# Shaping a nanobody against a mite fatty acid-binding protein

A phenylalanine, with its broad aromatic ring, is the most distinctive residue at this site on a fatty acid-binding protein from Acariformes. It belongs to a helical stretch of hydrophobic and polar side chains, with loops nearby. The binder is a 117-residue nanobody.

Target sequence: MVQFEGKYQLESSENFDEFLKELGVGFILRNLAKTTKPTIEVVKDGDYWVIKTHTSLKTTEIRFKIDEEFDESRMDGKTVKTVVVMDGDNTMVQTQKGDKEVKIIREFSETHLKTTCIVGEITSVRVYKRSV

Starting nanobody: QVQLQESGGGLVQPGGSLRLSCAASGSTISGNKVGWYRQAPGKQREPVAISVDEGETDYAEPVKGRFTISRDNAQNKVYLQMNSLKPEDTAVYYCWLLLPKSGRFSWGQGTQVTVSS

The predicted pose of the binder on its target:
């Protein structure tokens, strides 16, 4: 059984600039994103999952129950309906239902968290290493 | 620790100009990304300008053509020349530094710019 809870440090990032550009994120913020090295913290709190993203700029989080729609606040200032579902034993699939559908697929292993971000034809893969 | 100190803010009439200055210590600005953010009363911070290196700059749409970011690596300073100022430019302006290797982001204390109509 894969443990989801933990802390994860960014190890690699592919095509994230194109993903952000497709979402309409401006040059300044995209340039800052290229340089920042986020960490992710995953915690289970009762029936809720909490996923926190820590950067030197700020800490953001989502709090949700599997299979239950919730309101997610995005960087663009909009609130979108979001649902997270399980896919097999080790994968969470987050779907943001905005003007463009965004999928964020999180695959957990004993050593890594692989995050695949999809919007339209753009796919970005970010891999995080589990901290010791 | 990196410290950033802004100066040059003040009260100015619409159409006027101000030059903001930011002195960095604890790290060199050479080789690092620097820029400016602003926060108007009751609003979220928004980006204003970025200098990626000595030659690559960009600006937020509301200030393009009016504001110019520059740096002096020898004096370890960042500047923002603000021309043709409008009342909507009224905000606290923050200098920032981003260290590429560590990903650490440092802010200054801010300097108030007020453009009275």
């Amino acid at each position: 059984m894969v443990q989801f809870e933990g802390k994860y440090q960014l190890e690699s990032s592919e095509n994230f600039d194109e993903f952000l550009k497709e979402l309409g994120v401006g040059f300044i913020l995209r340039n800052l994103a290229k340089t920042t090295k986020p960490t992710i913290e995953v915690v289970k709190d009762g029936d809720y999952w909490v996923i926190k993203t820590h950067t030197s700029l700020k800490t953001t989080e989502i709090r949700f129950k599997i299979d239950e729609e919730f309101d997610e606040s995005r960087m663009d200032g909009k609130t979108v309906k979001t649902v997270v579902v399980m896919d097999g034993d080790n994968t969470m699939v987050q779907t943001q239902k905005g003007d463009k559908e965004v999928k964020i697929i999180r695959e957990f292993s004993e050593t890594h968290l692989k995050t695949t971000c999809i919007v339209g034809e753009i796919t970005s893969v970010r891999v995080y290493k589990r901290s010791v | 620790q990196v410290q950033l100190q802004e100066s040059g803010g003040g009260l100015v009439q619409p159409g006027g100009s101000l030059r903001l200055s930011c002195a960095a210590s604890g790290s060199t600005i050479s080789g690092n990304k620097v820029g400016w953010y602003r926060q108007a009363p009751g609003k979220q911070r928004e980006p204003v300008a970025i200098s990626v290196d000595e030659g690559e700059t960009d600006y937020a749409e509301p200030v393009k053509g009016r504001f110019t970011i520059s740096r002096d690596n020898a004096q370890n300073k960042v500047y923002l020349q603000m021309n043709s100022l409008k009342p909507e430019d009224t905000a606290v302006y923050y200098c920032w530094l981003l260290l590429p290797k560590s990903g650490r982001f440092s802010w200054g204390q801010g300097t108030q710019v007020t453009v009275s109509s």

All structures here are computed, and each change in binding is a prediction model's rating of the interface, with nothing measured. Residues are numbered sequentially along each chain, without an antibody numbering scheme.

The site comprises the target's helical F27, I28, L29, N31, L32 and T35, and its loop residues T36, K37, S56 and L57. Initially, the nanobody's CDR2 covers F27, CDR1 meets N31, and CDR3 runs from L32 to the loops, with framework residues on the flanks. Each mutant is made from, and compared with, the baseline: the best design so far.

## V52→T

The binder's V52, in CDR2, rests against the target's F27. With threonine here, the modelled interface improves, and the mutation enters the baseline.

T52 still touches F27, while the binder's K33 loses a hydrogen bond to the backbone of target N31. Threonine keeps valine's branched shape and adds a hydroxyl, which may suit a partly exposed position, but the contacts do not explain the gain.

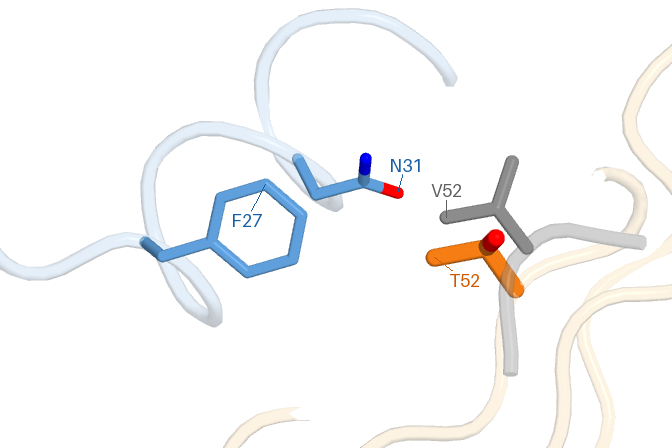
V52→T beside target F27 and N31, with the old side chain in gray, the new one in orange and target residues in blue. Dashes in these pictures mark polar contacts in a single prediction; the discussion ignores those that don't recur across predictions.

## K33→I

In CDR1, K33 donates a hydrogen bond to the target's N31 and lies against N31 and T35. The isoleucine mutant ranks far worse and is set aside.

The model finds no reliable placement for this binder. Isoleucine is shorter and cannot donate a side-chain hydrogen bond, so losing the link to N31 is a plausible cause.

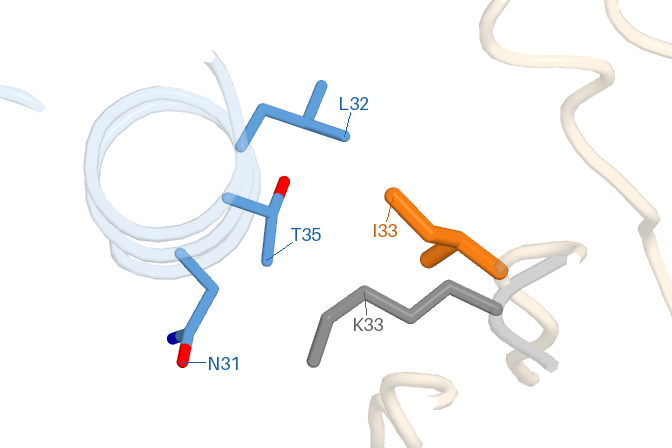
K33→I with target N31, L32 and T35.

## S102→D

The CDR3 residue S102 only grazes the target's K37. Aspartate leaves the score essentially level, and the baseline stands.

D102 makes no consistent contact with the target. A nearby lysine might seem to invite a salt bridge, but this position probably faces mostly solvent.

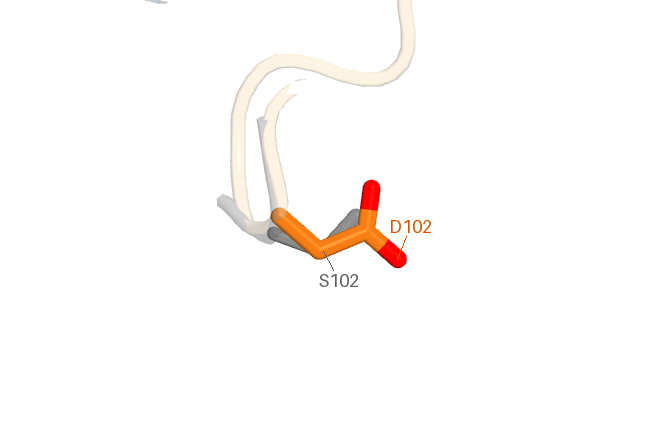
Close-up of S102→D in the binder.

## I50→D

I50, in CDR2, nestles against the target's F27, I28 and N31. When it becomes aspartate, the modelled interface deteriorates sharply, so isoleucine stays.

No dependable pose emerges. A carboxylate pressed against F27 and I28 would give up its water without gaining a compensating charge, which likely explains the result.

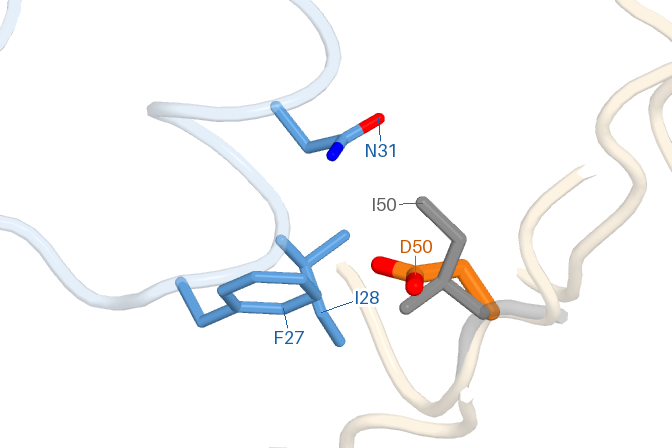
I50→D, with the mutant laid onto the earlier design's pose, near target F27, I28 and N31.

## K33→L

Leucine now replaces the CDR1 lysine that bonds to target N31 and touches T35. This mutant is far inferior by the score and is discarded.

Again the binder cannot be placed with confidence. Leucine branches differently from isoleucine yet fares similarly, suggesting that hydrocarbon packing cannot replace lysine's reach and polar tip.

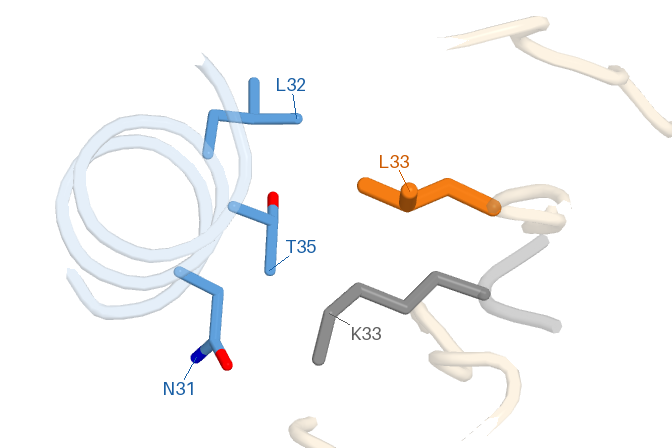
K33→L with target N31, L32 and T35.

## F105→L

In the current baseline, F105 of CDR3 leans on the target's S56. The leucine mutant ranks about the same and is not adopted.

L105 contacts both S56 and L57. A smaller hydrophobic side chain apparently serves this loop about as well as an aromatic ring.

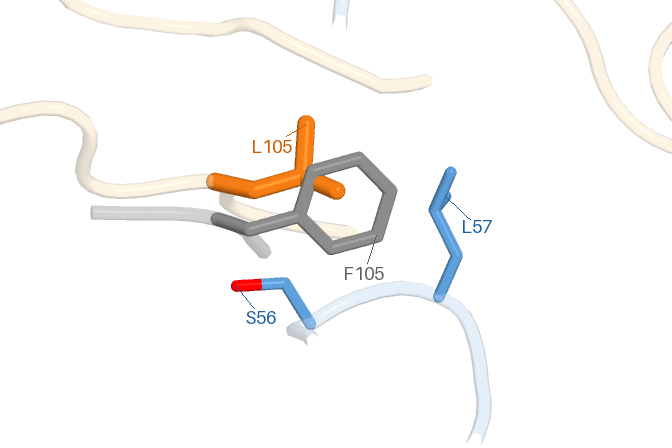
F105→L beside target S56 and L57.

## P100→V

P100, also in CDR3, makes only glancing contact with the target's T35. Valine proves superior by the score and is carried forward.

V100 touches T35 just as lightly, so direct contacts offer no explanation. Removing proline's ring frees the backbone and may let CDR3 settle more favorably.

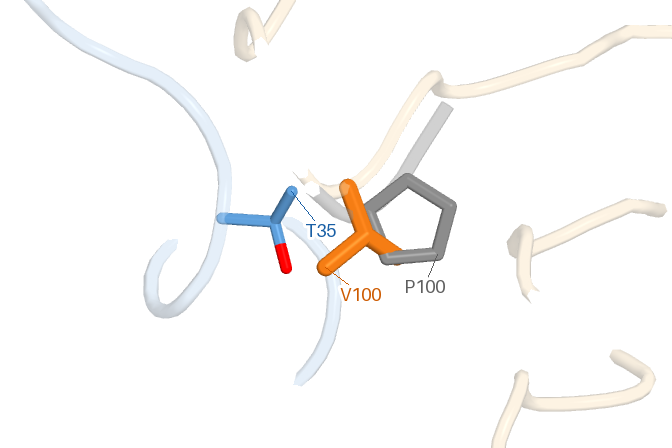
P100→V near target T35.

## K33→R

Arginine retains the positive charge of the binder's K33, the residue that meets target N31 and T35. The modelled interface deteriorates severely, and lysine is kept.

The prediction yields no trustworthy pose, so charge and hydrogen-bond donors are apparently insufficient. Taken with the isoleucine and leucine mutants, this suggests a need for lysine's particular combination of a slender chain and a compact polar end.

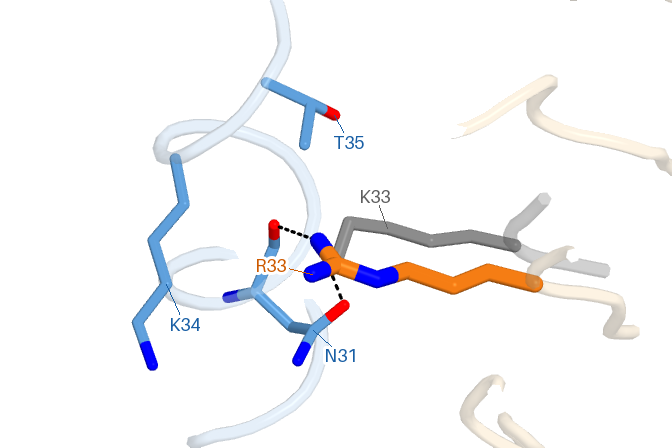
K33→R with target N31, K34 and T35.

## D58→S and Y59→S

Two CDR2 residues change together: D58, which lies against the target's F27, and Y59, which brushes I28. The double mutant ranks better and becomes the baseline.

Each serine keeps its predecessor's contact. Removing a charge beside the F27 ring could help, as could trimming the tyrosine, but neither mutation is tested alone, so neither can be given the credit.

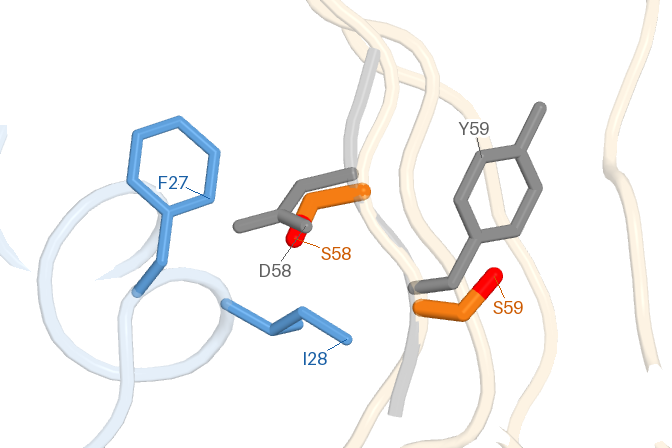
D58→S and Y59→S beside target F27 and I28.

## L98→Y

L98 of CDR3 fits against the target's L32, T35 and T36. Tyrosine is inferior by the score, and the baseline is unchanged.

Y98 forms hydrogen bonds to both the side chain and the backbone of T35 and still touches T36, but it leaves L32. Two backbone hydrogen bonds also disappear, from binder K101 to target K37 and from binder F105 to target S56. The rigid ring probably shifts CDR3, at a cost that its new bonds do not repay.

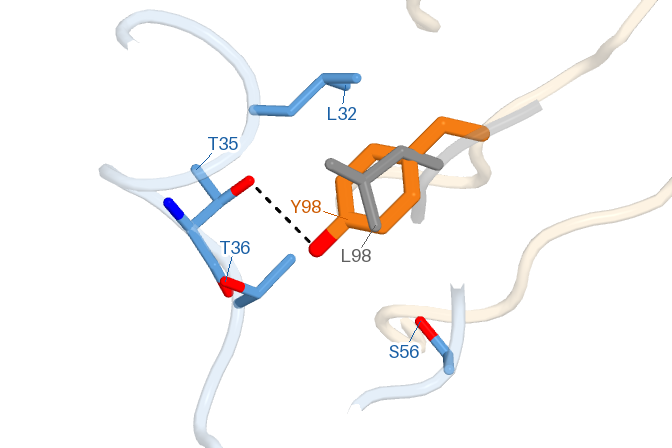
L98→Y with target L32, T35, T36 and S56.

## L98→Y and F105→N

This mutant pairs tyrosine at 98 with asparagine at 105. In the baseline, L98 touches target L32, T35 and T36, while F105 covers L32, S56 and L57 and bonds to S56 through its backbone. The pair ranks far worse and is dropped.

Y98 retains only T35, which N105 scarcely reaches, and the binder's K101 and G103 lose their backbone bonds to the target loops. The framework also shifts: P47 moves from target L29 to L32, Y37 meets target L57, and Q44 bonds to the backbone of target T59. Since tyrosine alone costs less, asparagine probably adds to the damage by removing more hydrophobic cover from L32.

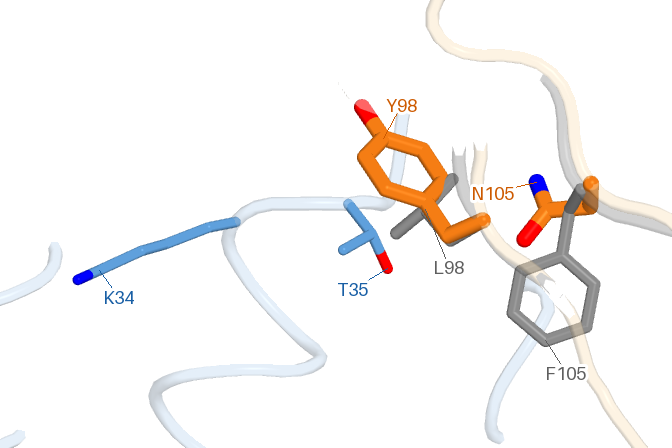
L98→Y and F105→N, with the old binder laid onto the new pose, near target K34 and T35.

## K101→R

K101 in CDR3 uses its backbone to form a hydrogen bond with the target's K37. With arginine the ranking hardly moves, and the lysine remains.

R101 has no persistent target contact. The bond to K37 therefore seems to contribute little.

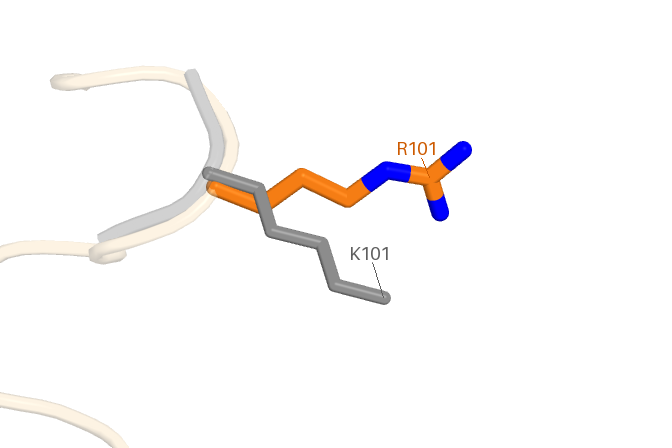
Close-up of K101→R in the binder.

## L98→M

Methionine takes the place of the CDR3 leucine that contacts target L32, T35 and T36. The modelled interface improves, and M98 joins the baseline.

M98 holds L32 and T35, although the T36 contact and the bond from binder K101 to target K37 are lost. Its flexible, unbranched chain may fit the helix more closely than leucine does, while preserving the L32 contact that tyrosine gives up.

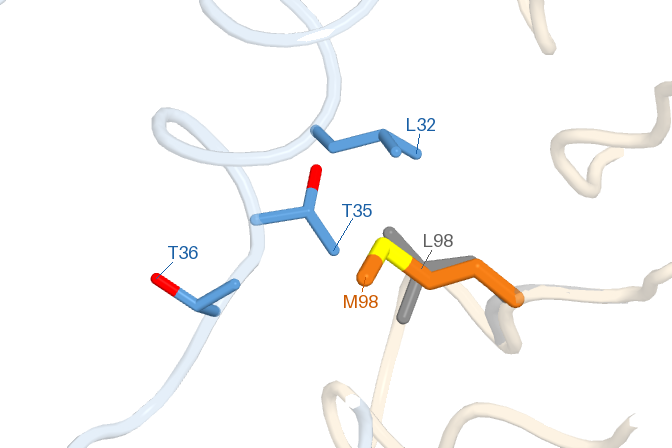
L98→M with target L32, T35 and T36.

## E56→F

The binder's E56, in CDR2, lies alongside the target's F27. Phenylalanine here is far inferior by the score and is not retained.

Two neighboring rings might be expected to stack, yet the model cannot settle on a pose. The new ring may crowd F27, or the glutamate's charge may matter; this mutant cannot distinguish the two.

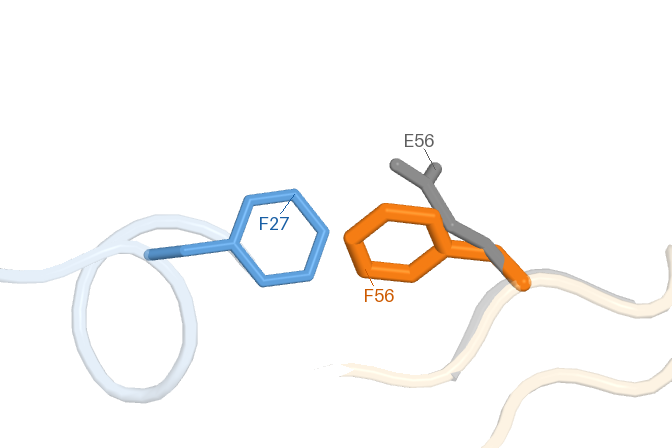
E56→F, with the mutant laid onto the earlier design's pose, near target F27.

## F105→I

F105 of CDR3 spans the target's L32, S56 and L57, with a backbone hydrogen bond to S56. The isoleucine mutant scores about the same, so phenylalanine stays.

I105 keeps the bond and both loop contacts but no longer reaches L32. As with leucine, hydrophobic character seems to matter more than the ring itself.

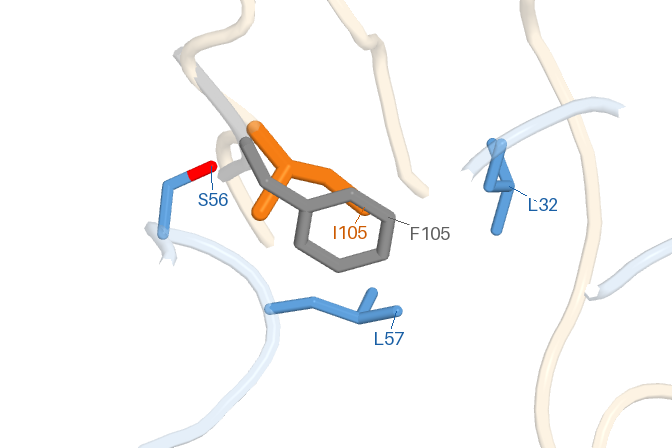
F105→I with target L32, S56 and L57.

## The resulting design

The best design carries V52→T, D58→S, Y59→S, L98→M and P100→V. It ranks far better than the starting nanobody, and its interface is predicted with confidence.

Final sequence: QVQLQESGGGLVQPGGSLRLSCAASGSTISGNKVGWYRQAPGKQREPVAISTDEGETSSAEPVKGRFTISRDNAQNKVYLQMNSLKPEDTAVYYCWLMLVKSGRFSWGQGTQVTVSS

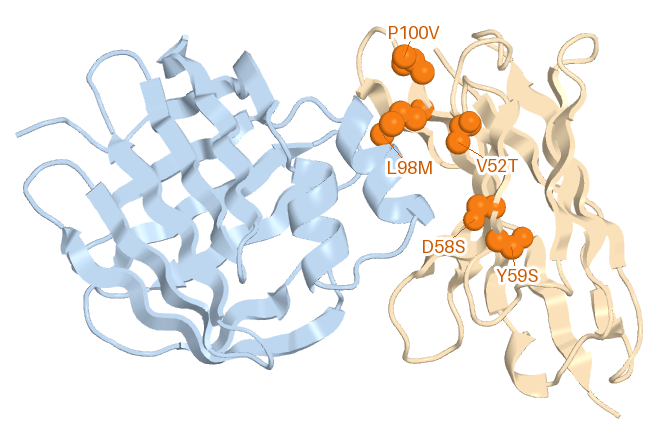
The whole final complex, with the target in pale blue, the binder in pale orange and side chains that differ from the start as orange spheres.

## What this target asks of a binder

The predictions favor a hydrophobic cover over the target's helix, with one precise polar contact. Binder K33 supplies that contact at target N31, and none of its tested replacements is tolerated. I50 and P47 cover target I28, and I50 also meets F27, which is otherwise bordered by the binder's polar T52, E56 and S58.

Target L32 is covered by the binder's W96, M98 and F105, with flexible methionine preferred at 98. Position 105 accepts phenylalanine, leucine or isoleucine. It joins W107 against target L57 and, like G103, bonds through its backbone to target S56. Valine is favored over proline at binder position 100, while the substitutions tried at 101 and 102 make little difference.

The changes to avoid, on these predictions, are replacing K33, burying a charge at 50, placing phenylalanine at 56, and putting tyrosine at 98, especially together with asparagine at 105.